# Designing a nanobody against Protein HGH1 homolog

The target is Protein HGH1 homolog from Sordariomycetes: MPTELEELVGFIADPKPEIRALATEHLIPYSTSQPDIFKVESYKPVKNLKLLIRDNPKIAEHVITILINLAADRDVLEILATDDKFLDEILRQIIVSKRIHYSVPMS

The starting nanobody, numbered sequentially along its chain: DVQLQESGGGSVQAGGSLTLSCTASGLTSIFYRLGWYRQAPGKERELIATIDISGRPYYKDSVQGRFIITRDNTGDNTKSTVTLQMNRLKPEDTAVYYCNTRNILTGVDTWGQGTRVTVSS

The two are predicted to dock like this:
């Protein structure tokens, strides 16, 4: 039987966005306290999280927070840093977010 | 508080079938694992089957292929009905069966009062 945390990690890829949103929200503390659960099945949880950076803004925010926390691990950092498509999407997300909230005076 | 209403127990001949039902109310989140346990006289309570909010089941090896757990949630997720279809019953399945809810975020269990199942050879 899966542990409670294993069950929660399994909801990352759930087809229902409301389940993904709540699961990613509750996983944020575990990305710091128990990062090894995200490395199971040849880093399948990390790979699933990468796909969710294109999800709705609330889910994407949770997922980016989790991935930043997991990047403290060198192996996860290398997986993220060597994926050019992922890096391009992160940059696109930053640009879109700043256009919505952005009004910076010129220096 | 979570409240459980169990039904469906009884007596059946070996090879027969029974369906157990449990309605859980007062659920405060979507993250409840629902399940069935059983306890035969003189033995410890044992897990039989669980089912999560997405409908993913887990079965004890000895009941795999004979028992089917299903779950139906209300739209607001404050109530759920969990059902255990028990097929090809054996005398060894004789026990008191307990409905269980477990909040996977807090680890808190709630238990039903138990439903007796007797399988005659």
């Amino acid at each position: 039987m899966p542990t409670e945390l294993e069950e929660l990690v399994g909801f990352i890829a759930d087809p229902k966005p409301e389940i993904r949103a709540l699961a990613t929200e509750h996983l944020i503390p575990y990305s710091t306290s128990q990062p090894d659960i995200f490395k199971v099945e040849s880093y399948k949880p990390v790979k699933n999280l990468k796909l969710l950076i294109r999800d709705n803004p609330k889910i994407a925010e949770h997922v980016i927070t989790i991935l930043i926390n997991l990047a403290a691990d060198r192996d996860v950092l290398e997986i993220l840093a060597t994926d050019d498509k992922f890096l391009d999407e992160i940059l696109r997300q930053i640009i879109v977010s700043k256009r919505i909230h952005y009004s910076v005076p010129m220096s | 508080d979570v409240q459980l209403q169990e039904s469906g127990g009884g007596s059946v001949q070996a090879g027969g079938s029974l369906t157990l039902s449990c309605t859980a109310s007062g659920l405060t989140s979507i993250f409840y694992r629902l399940g069935w346990y059983r306890q035969a006289p003189g033995k410890e309570r044992e897990l039989i089957a669980t089912i999560d909010i997405s409908g993913r089941p887990y079965y004890k090896d000895s009941v795999q292929g004979r028992f089917i757990i299903t779950r139906d949630n209300t739209g607001d997720n404050t109530k759920s009905t969990v059902t255990l279809q028990m097929n090809r019953l054996k005398p060894e399945d004789t026990a008191v069966y307990y409905c269980n809810t477990r909040n996977i975020l807090t680890g808190v269990d709630t238990w039903g009062q138990g439903t007796r199942v007797t399988v005659s050879s």

Every structure and binding outcome here is computed, and none has been measured.

## Round 1: R33V/D52E/I53D/L105P

The predicted outcome of R33V/D52E/I53D/L105P is a large loss of binding. No reliable pose emerges. Valine cannot keep R33's salt bridge to target E7, and aspartate replaces the I53 side chain that lay against target F11 and I19. Adding acid near E7 plausibly hurts too.

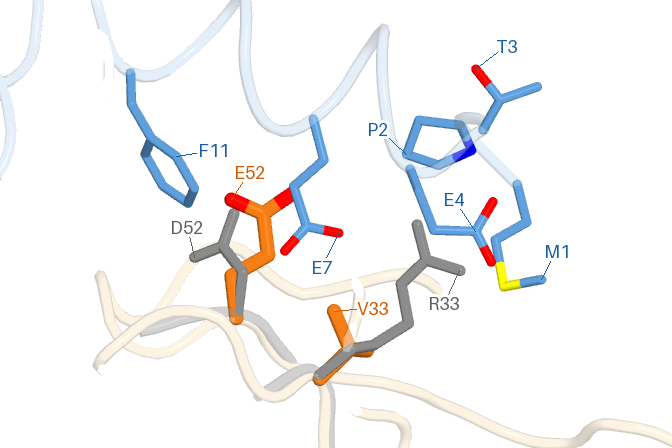
R33V and D52E, laid onto the earlier pose near target M1, E7 and F11, with old side chains gray, new ones orange and target residues blue. Throughout, dashed lines are the polar contacts of just the one model drawn; the discussion ignores those that don't recur across predictions.

## Round 2: I30E/S54A/Y58W/L105I

The I30E/S54A/Y58W/L105I variant is predicted to bind worse. In CDR1, I30 touched target I19 and L22, a greasy patch where glutamate finds no steady partner. In CDR2, A54 and W58 lose hydrogen bonds to target D14 and the M1 backbone, respectively. I105 retains leucine's contacts.

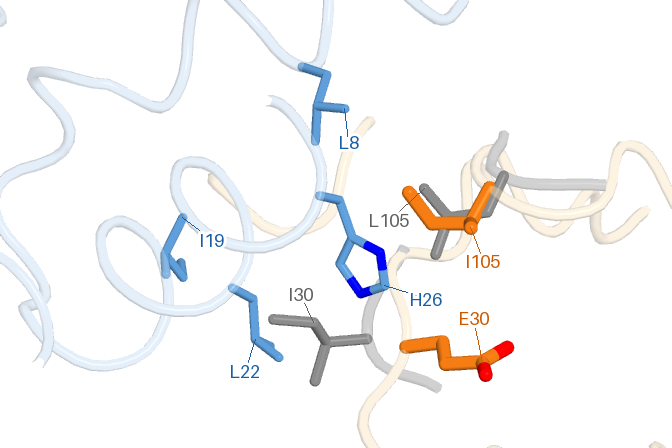
L105I and I30E beside target L8, I19, L22 and H26.

## Round 3: I30F/D52S/R102N/L105F

Modelled binding for I30F/D52S/R102N/L105F falls below that of the starting design. The pose shifts, and F30 trades target L22 for F11. S52 hydrogen-bonds to target E7, while N102 in CDR3 gives up arginine's salt bridge to target E4, which R33 picks up. These effects cannot be separated.

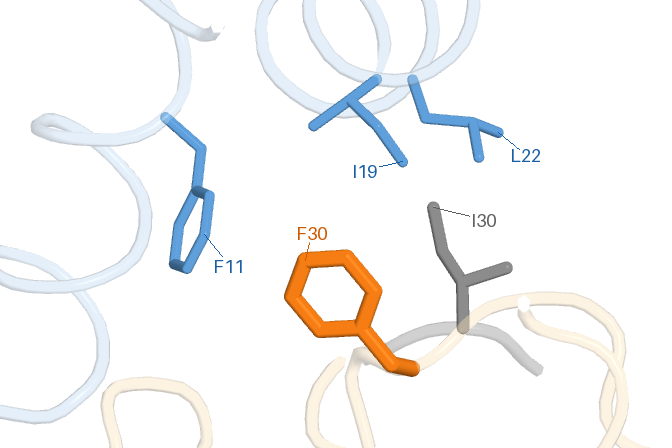
I30F with target F11, I19 and L22.

## Round 4: T28Y/S29Y/S54R/D109E

Under T28Y/S29Y/S54R/D109E, predicted binding improves, making this the working design. Two small CDR1 residues without steady contacts become rings, Y28 resting on target L22 and Y29 on target F11. R54 exchanges serine's bond to target D14 for one to the E7 backbone, and lies along G10 and F11. E109, like its predecessor, has no steady partner.

The pose shifts, bringing binder I30 against target L8, F11 and A23. Covering more nonpolar surface may explain the gain, though no substitution is isolated.

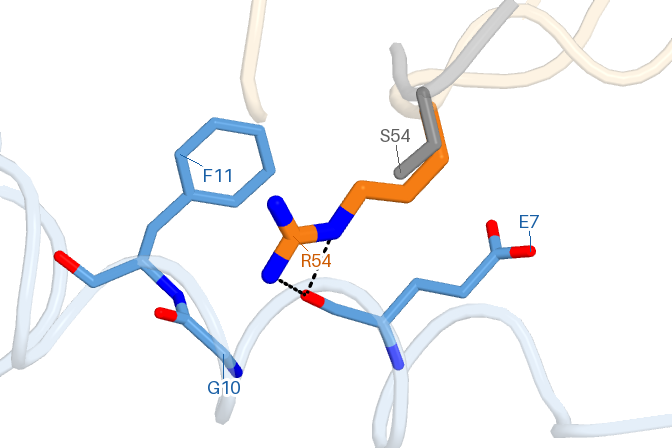
S54R near target E7, G10 and F11, with the old binder laid onto the new pose.

## Round 5: Y28T/Y29T/F31Y/R54W

Taken together, Y28T/Y29T/F31Y/R54W appears to strongly disfavor binding in the prediction. The complex has no dependable pose. Both new tyrosines go, along with the arginine beside target E7, and F31 gains a hydroxyl near target L8 and L22, where a polar group may be unwelcome.

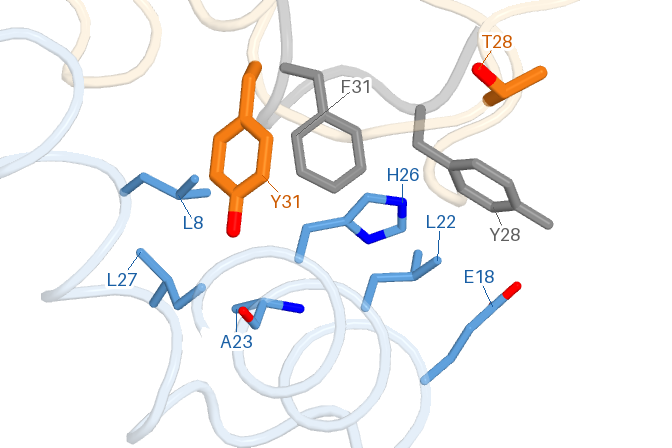
F31Y and Y28T, laid onto the earlier pose near target L8, L22 and H26.

## Round 6: Y28I/I53A/R56N/L105V

It seems from the modelling that Y28I/I53A/R56N/L105V is very unfavorable to binding. I28 still reaches target L22, but A53 keeps only F11 of isoleucine's target partners E7, L8 and F11. N56 loses target M1, and V105 merely grazes target L8 and Y30. Shorter side chains probably leave gaps that R33's added salt bridges cannot offset.

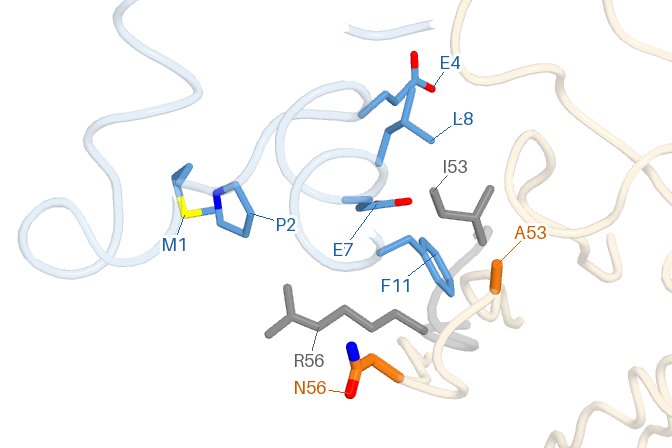
I53A and R56N near target M1, E7, L8 and F11.

## Round 7: F31M

The computed outcome of F31M is a large loss of binding. The phenylalanine sat against target L8, L22 and H26. Methionine spreads over target L8, F11, I19, L22 and A23, but the pose shifts and binder Y28, Y29 and I30 each lose a contact. The rigid ring may hold CDR1 in a position that suits its neighbors.

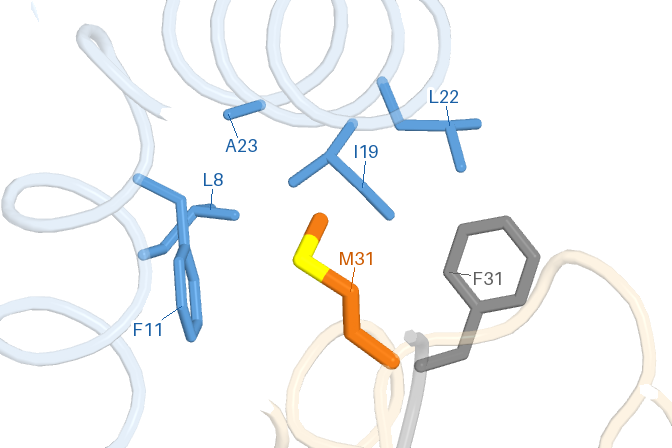
F31M among target L8, F11, I19, L22 and A23, with the old binder laid onto the new pose.

## Round 8: Y28W/F31I/R54H/R56H

The Y28W/F31I/R54H/R56H variant is expected to bind far worse. With no trustworthy pose, only the old contacts offer clues. The F31 ring goes again, and the arginines that touched target E7 and M1 become shorter, mostly neutral histidines.

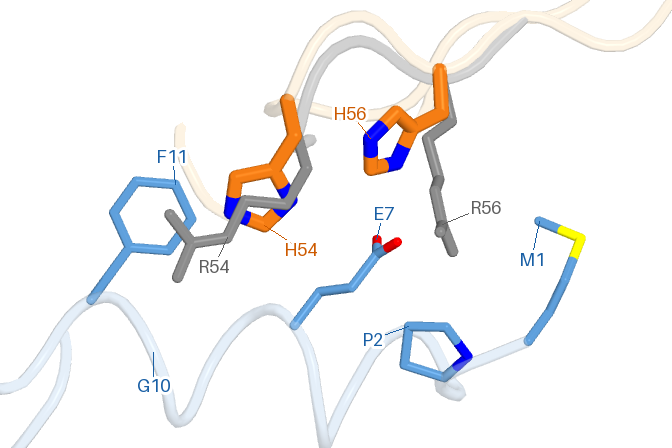
R54H and R56H, laid onto the earlier pose near target M1, E7 and F11.

## Round 9: I30F

Predicted binding for I30F is far below that of the working design. The model cannot place the nanobody with confidence. I30 nestles among target L8, F11, I19 and A23, so the chemistry stays hydrophobic and the likely problem is shape. A ring that found contacts in round 3 may not fit the present arrangement.

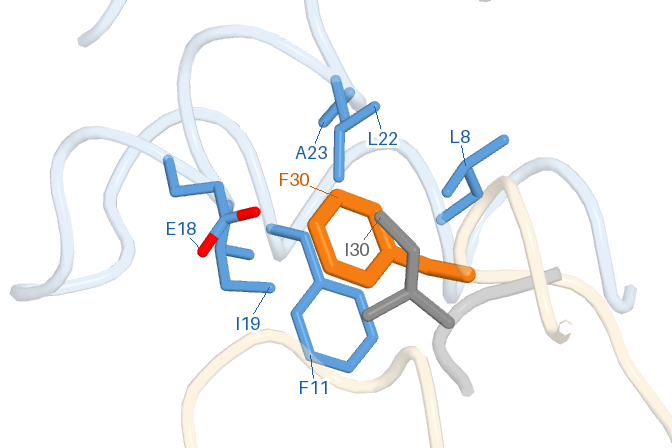
I30F, laid onto the earlier pose among target L8, F11, I19 and A23.

## Round 10: Y29D/F31Y/R33K/I53F

Under Y29D/F31Y/R33K/I53F, modelled binding is much worse. The pose is uncertain. Aspartate puts a charge where Y29 met target F11, and positions 31 and 53, both against target L8, grow bulkier. R33 only brushed target E4, making lysine a less obvious suspect.

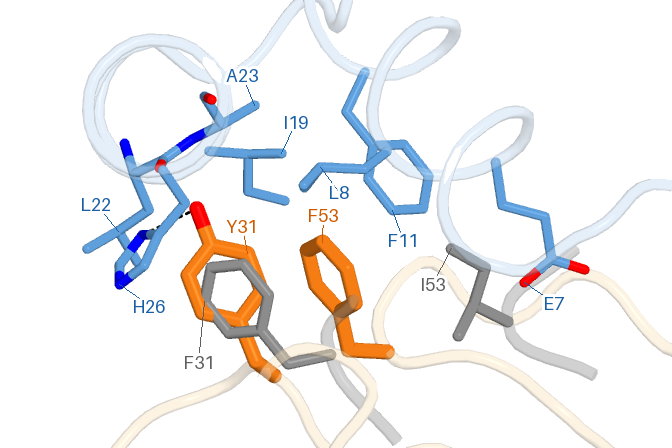
F31Y and I53F near target E7, L8, F11 and L22.

## Round 11: Y28Q/I30L

As a pair, Y28Q/I30L appears to weaken predicted binding sharply. No convincing pose forms. Glutamine removes the ring on target L22, while leucine keeps I30's size but moves its branch point. Either could disturb the fit of CDR1.

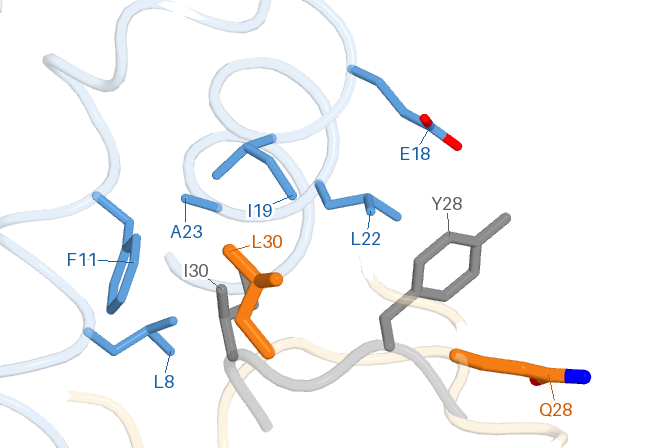
I30L and Y28Q, laid onto the earlier pose near target L8, F11, I19 and L22.

## Round 12: Y29F/F31M

In the working design, Y29F/F31M seems highly unfavorable to computed binding. Its pose is unresolved. F31M was already costly alone, so this says little about the hydroxyl of Y29, whose side chain lay on target F11.

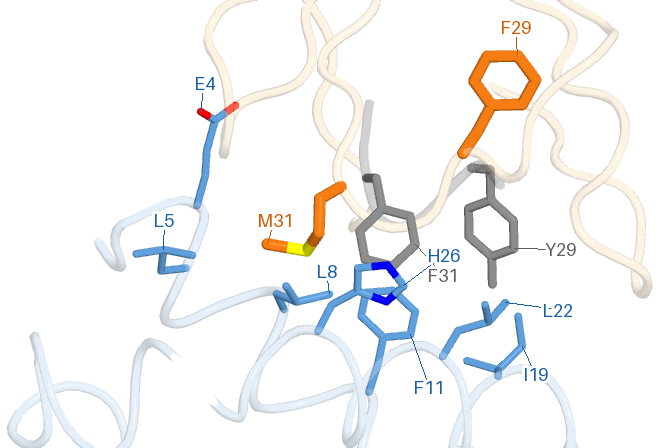
F31M and Y29F, laid onto the earlier pose near target L8, F11 and L22.

## Round 13: I30T/F31Y/R33N/D52R

The predicted outcome of I30T/F31Y/R33N/D52R is a steep drop in binding. Arginine could in principle relieve the repulsion between D52 and target E7, but there is no reliable pose to show it. Meanwhile, both CDR1 residues facing target L8 gain hydroxyls, probably a poor match for that surface.

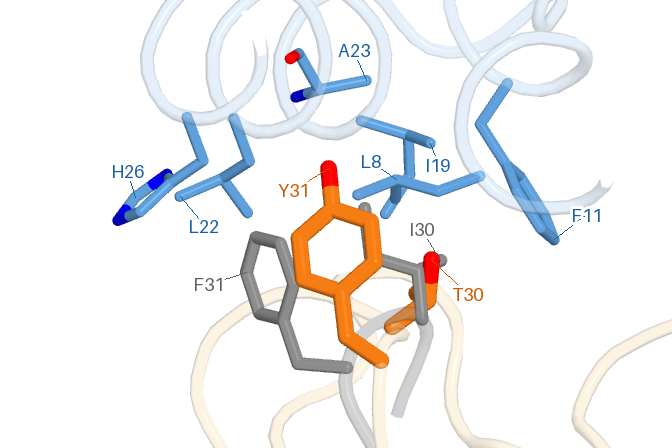
F31Y and I30T, laid onto the earlier pose near target L8, F11, I19 and L22.

## Round 14: I53M/Y58K

The I53M/Y58K variant is predicted to bind better and becomes the working design. M53 keeps target E7 and F11 but leaves L8, and K58 reaches target M1, where tyrosine no longer had steady contact. Elsewhere, Y28 hydrogen-bonds to target E18, I30 regains target L22, and R54 forms a salt bridge with target E7. Flexible methionine may let the loops settle, and lysine may suit this acidic region, but the credit cannot be divided.

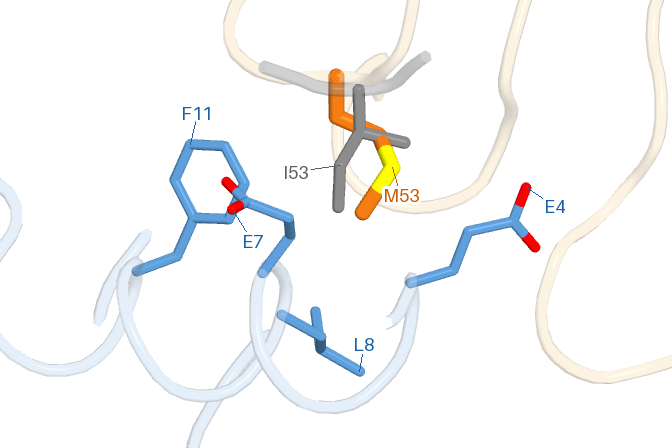
I53M beside target E4, E7, L8 and F11.

## Round 15: D52S

Modelled binding for D52S exceeds that of the working design, so it is carried forward. Aspartate held a negative charge close to target E7, whereas serine hydrogen-bonds to it. The backbones of binder M53 and R54 now bond to E7 too, and M53 reaches target L8, although R54's salt bridge goes. Replacing repulsion with hydrogen bonds probably explains the gain, which other substitutions may have masked in round 3.

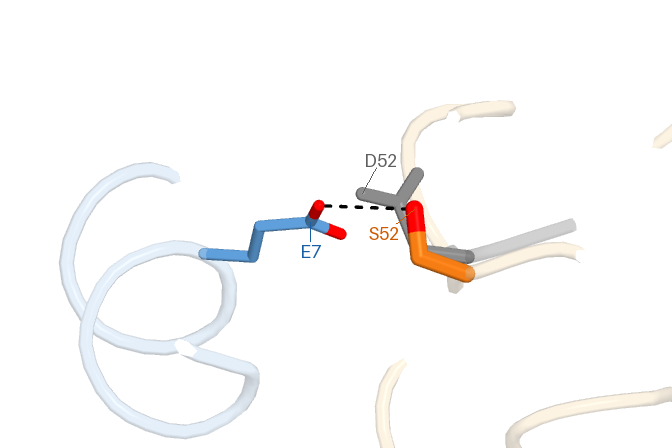
D52S beside target E7.

## Round 16: F31T

Under F31T, predicted binding is worse. Threonine loses target L8 and only skims L22 and H26, and the backbone bond from framework G75 to target K16 disappears. The small side chain seems unable to fill the ring's place.

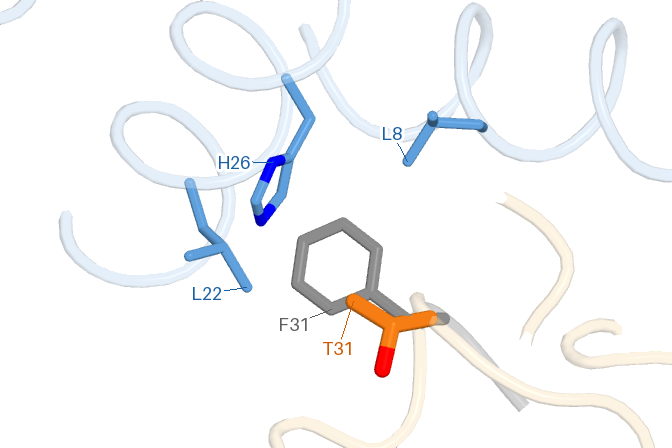
F31T with target L8, L22 and H26.

## The resulting design

The best design is that of round 15, carrying T28Y/S29Y/D52S/I53M/S54R/Y58K/D109E. It has a confidently modelled interface and is predicted to bind far better than the start.

Its sequence: DVQLQESGGGSVQAGGSLTLSCTASGLYYIFYRLGWYRQAPGKERELIATISMRGRPKYKDSVQGRFIITRDNTGDNTKSTVTLQMNRLKPEDTAVYYCNTRNILTGVETWGQGTRVTVSS

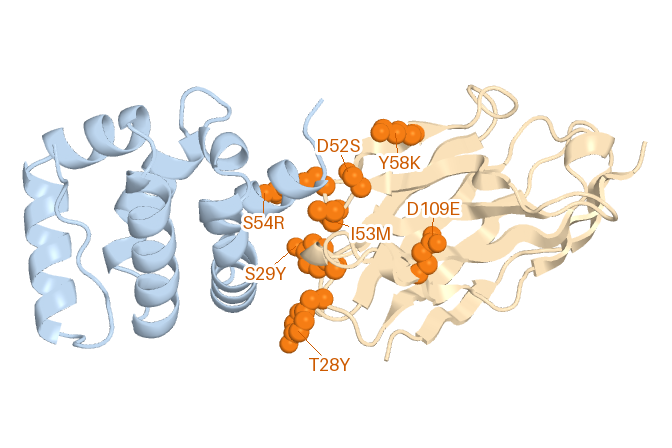
The final complex, with the target pale blue, the binder pale orange and side chains that differ from the start as orange spheres.

## What this target wants

The predictions favor hydrophobic CDR1 side chains covering target L8, F11, I19, L22 and A23. Binder I30 and F31 have the firmest support, since every single substitution tried there lowers predicted binding. Tyrosines at 28 and 29 extend the coverage, though neither is tested alone.

Around target E7, the predictions favor hydrogen-bond donors, with serine at binder position 52 and the backbones of M53 and R54, whose long side chains also lie against target F11. K58 accompanies a gain but has no steady contact in the final model. In CDR3, R102 pairs with target E4, I104 touches target L8, and L105 meets target L8, H26 and Y30. Binder R56 touches target M1 and P2, while framework G75 and N77 hydrogen-bond to target K16.

The predictions argue against an acid at binder position 52, a ring at 30 in this pose, and losing the phenylalanine at 31. Less directly, they disfavor polar groups on the hydrophobic patch and shorter side chains at 53 and 105.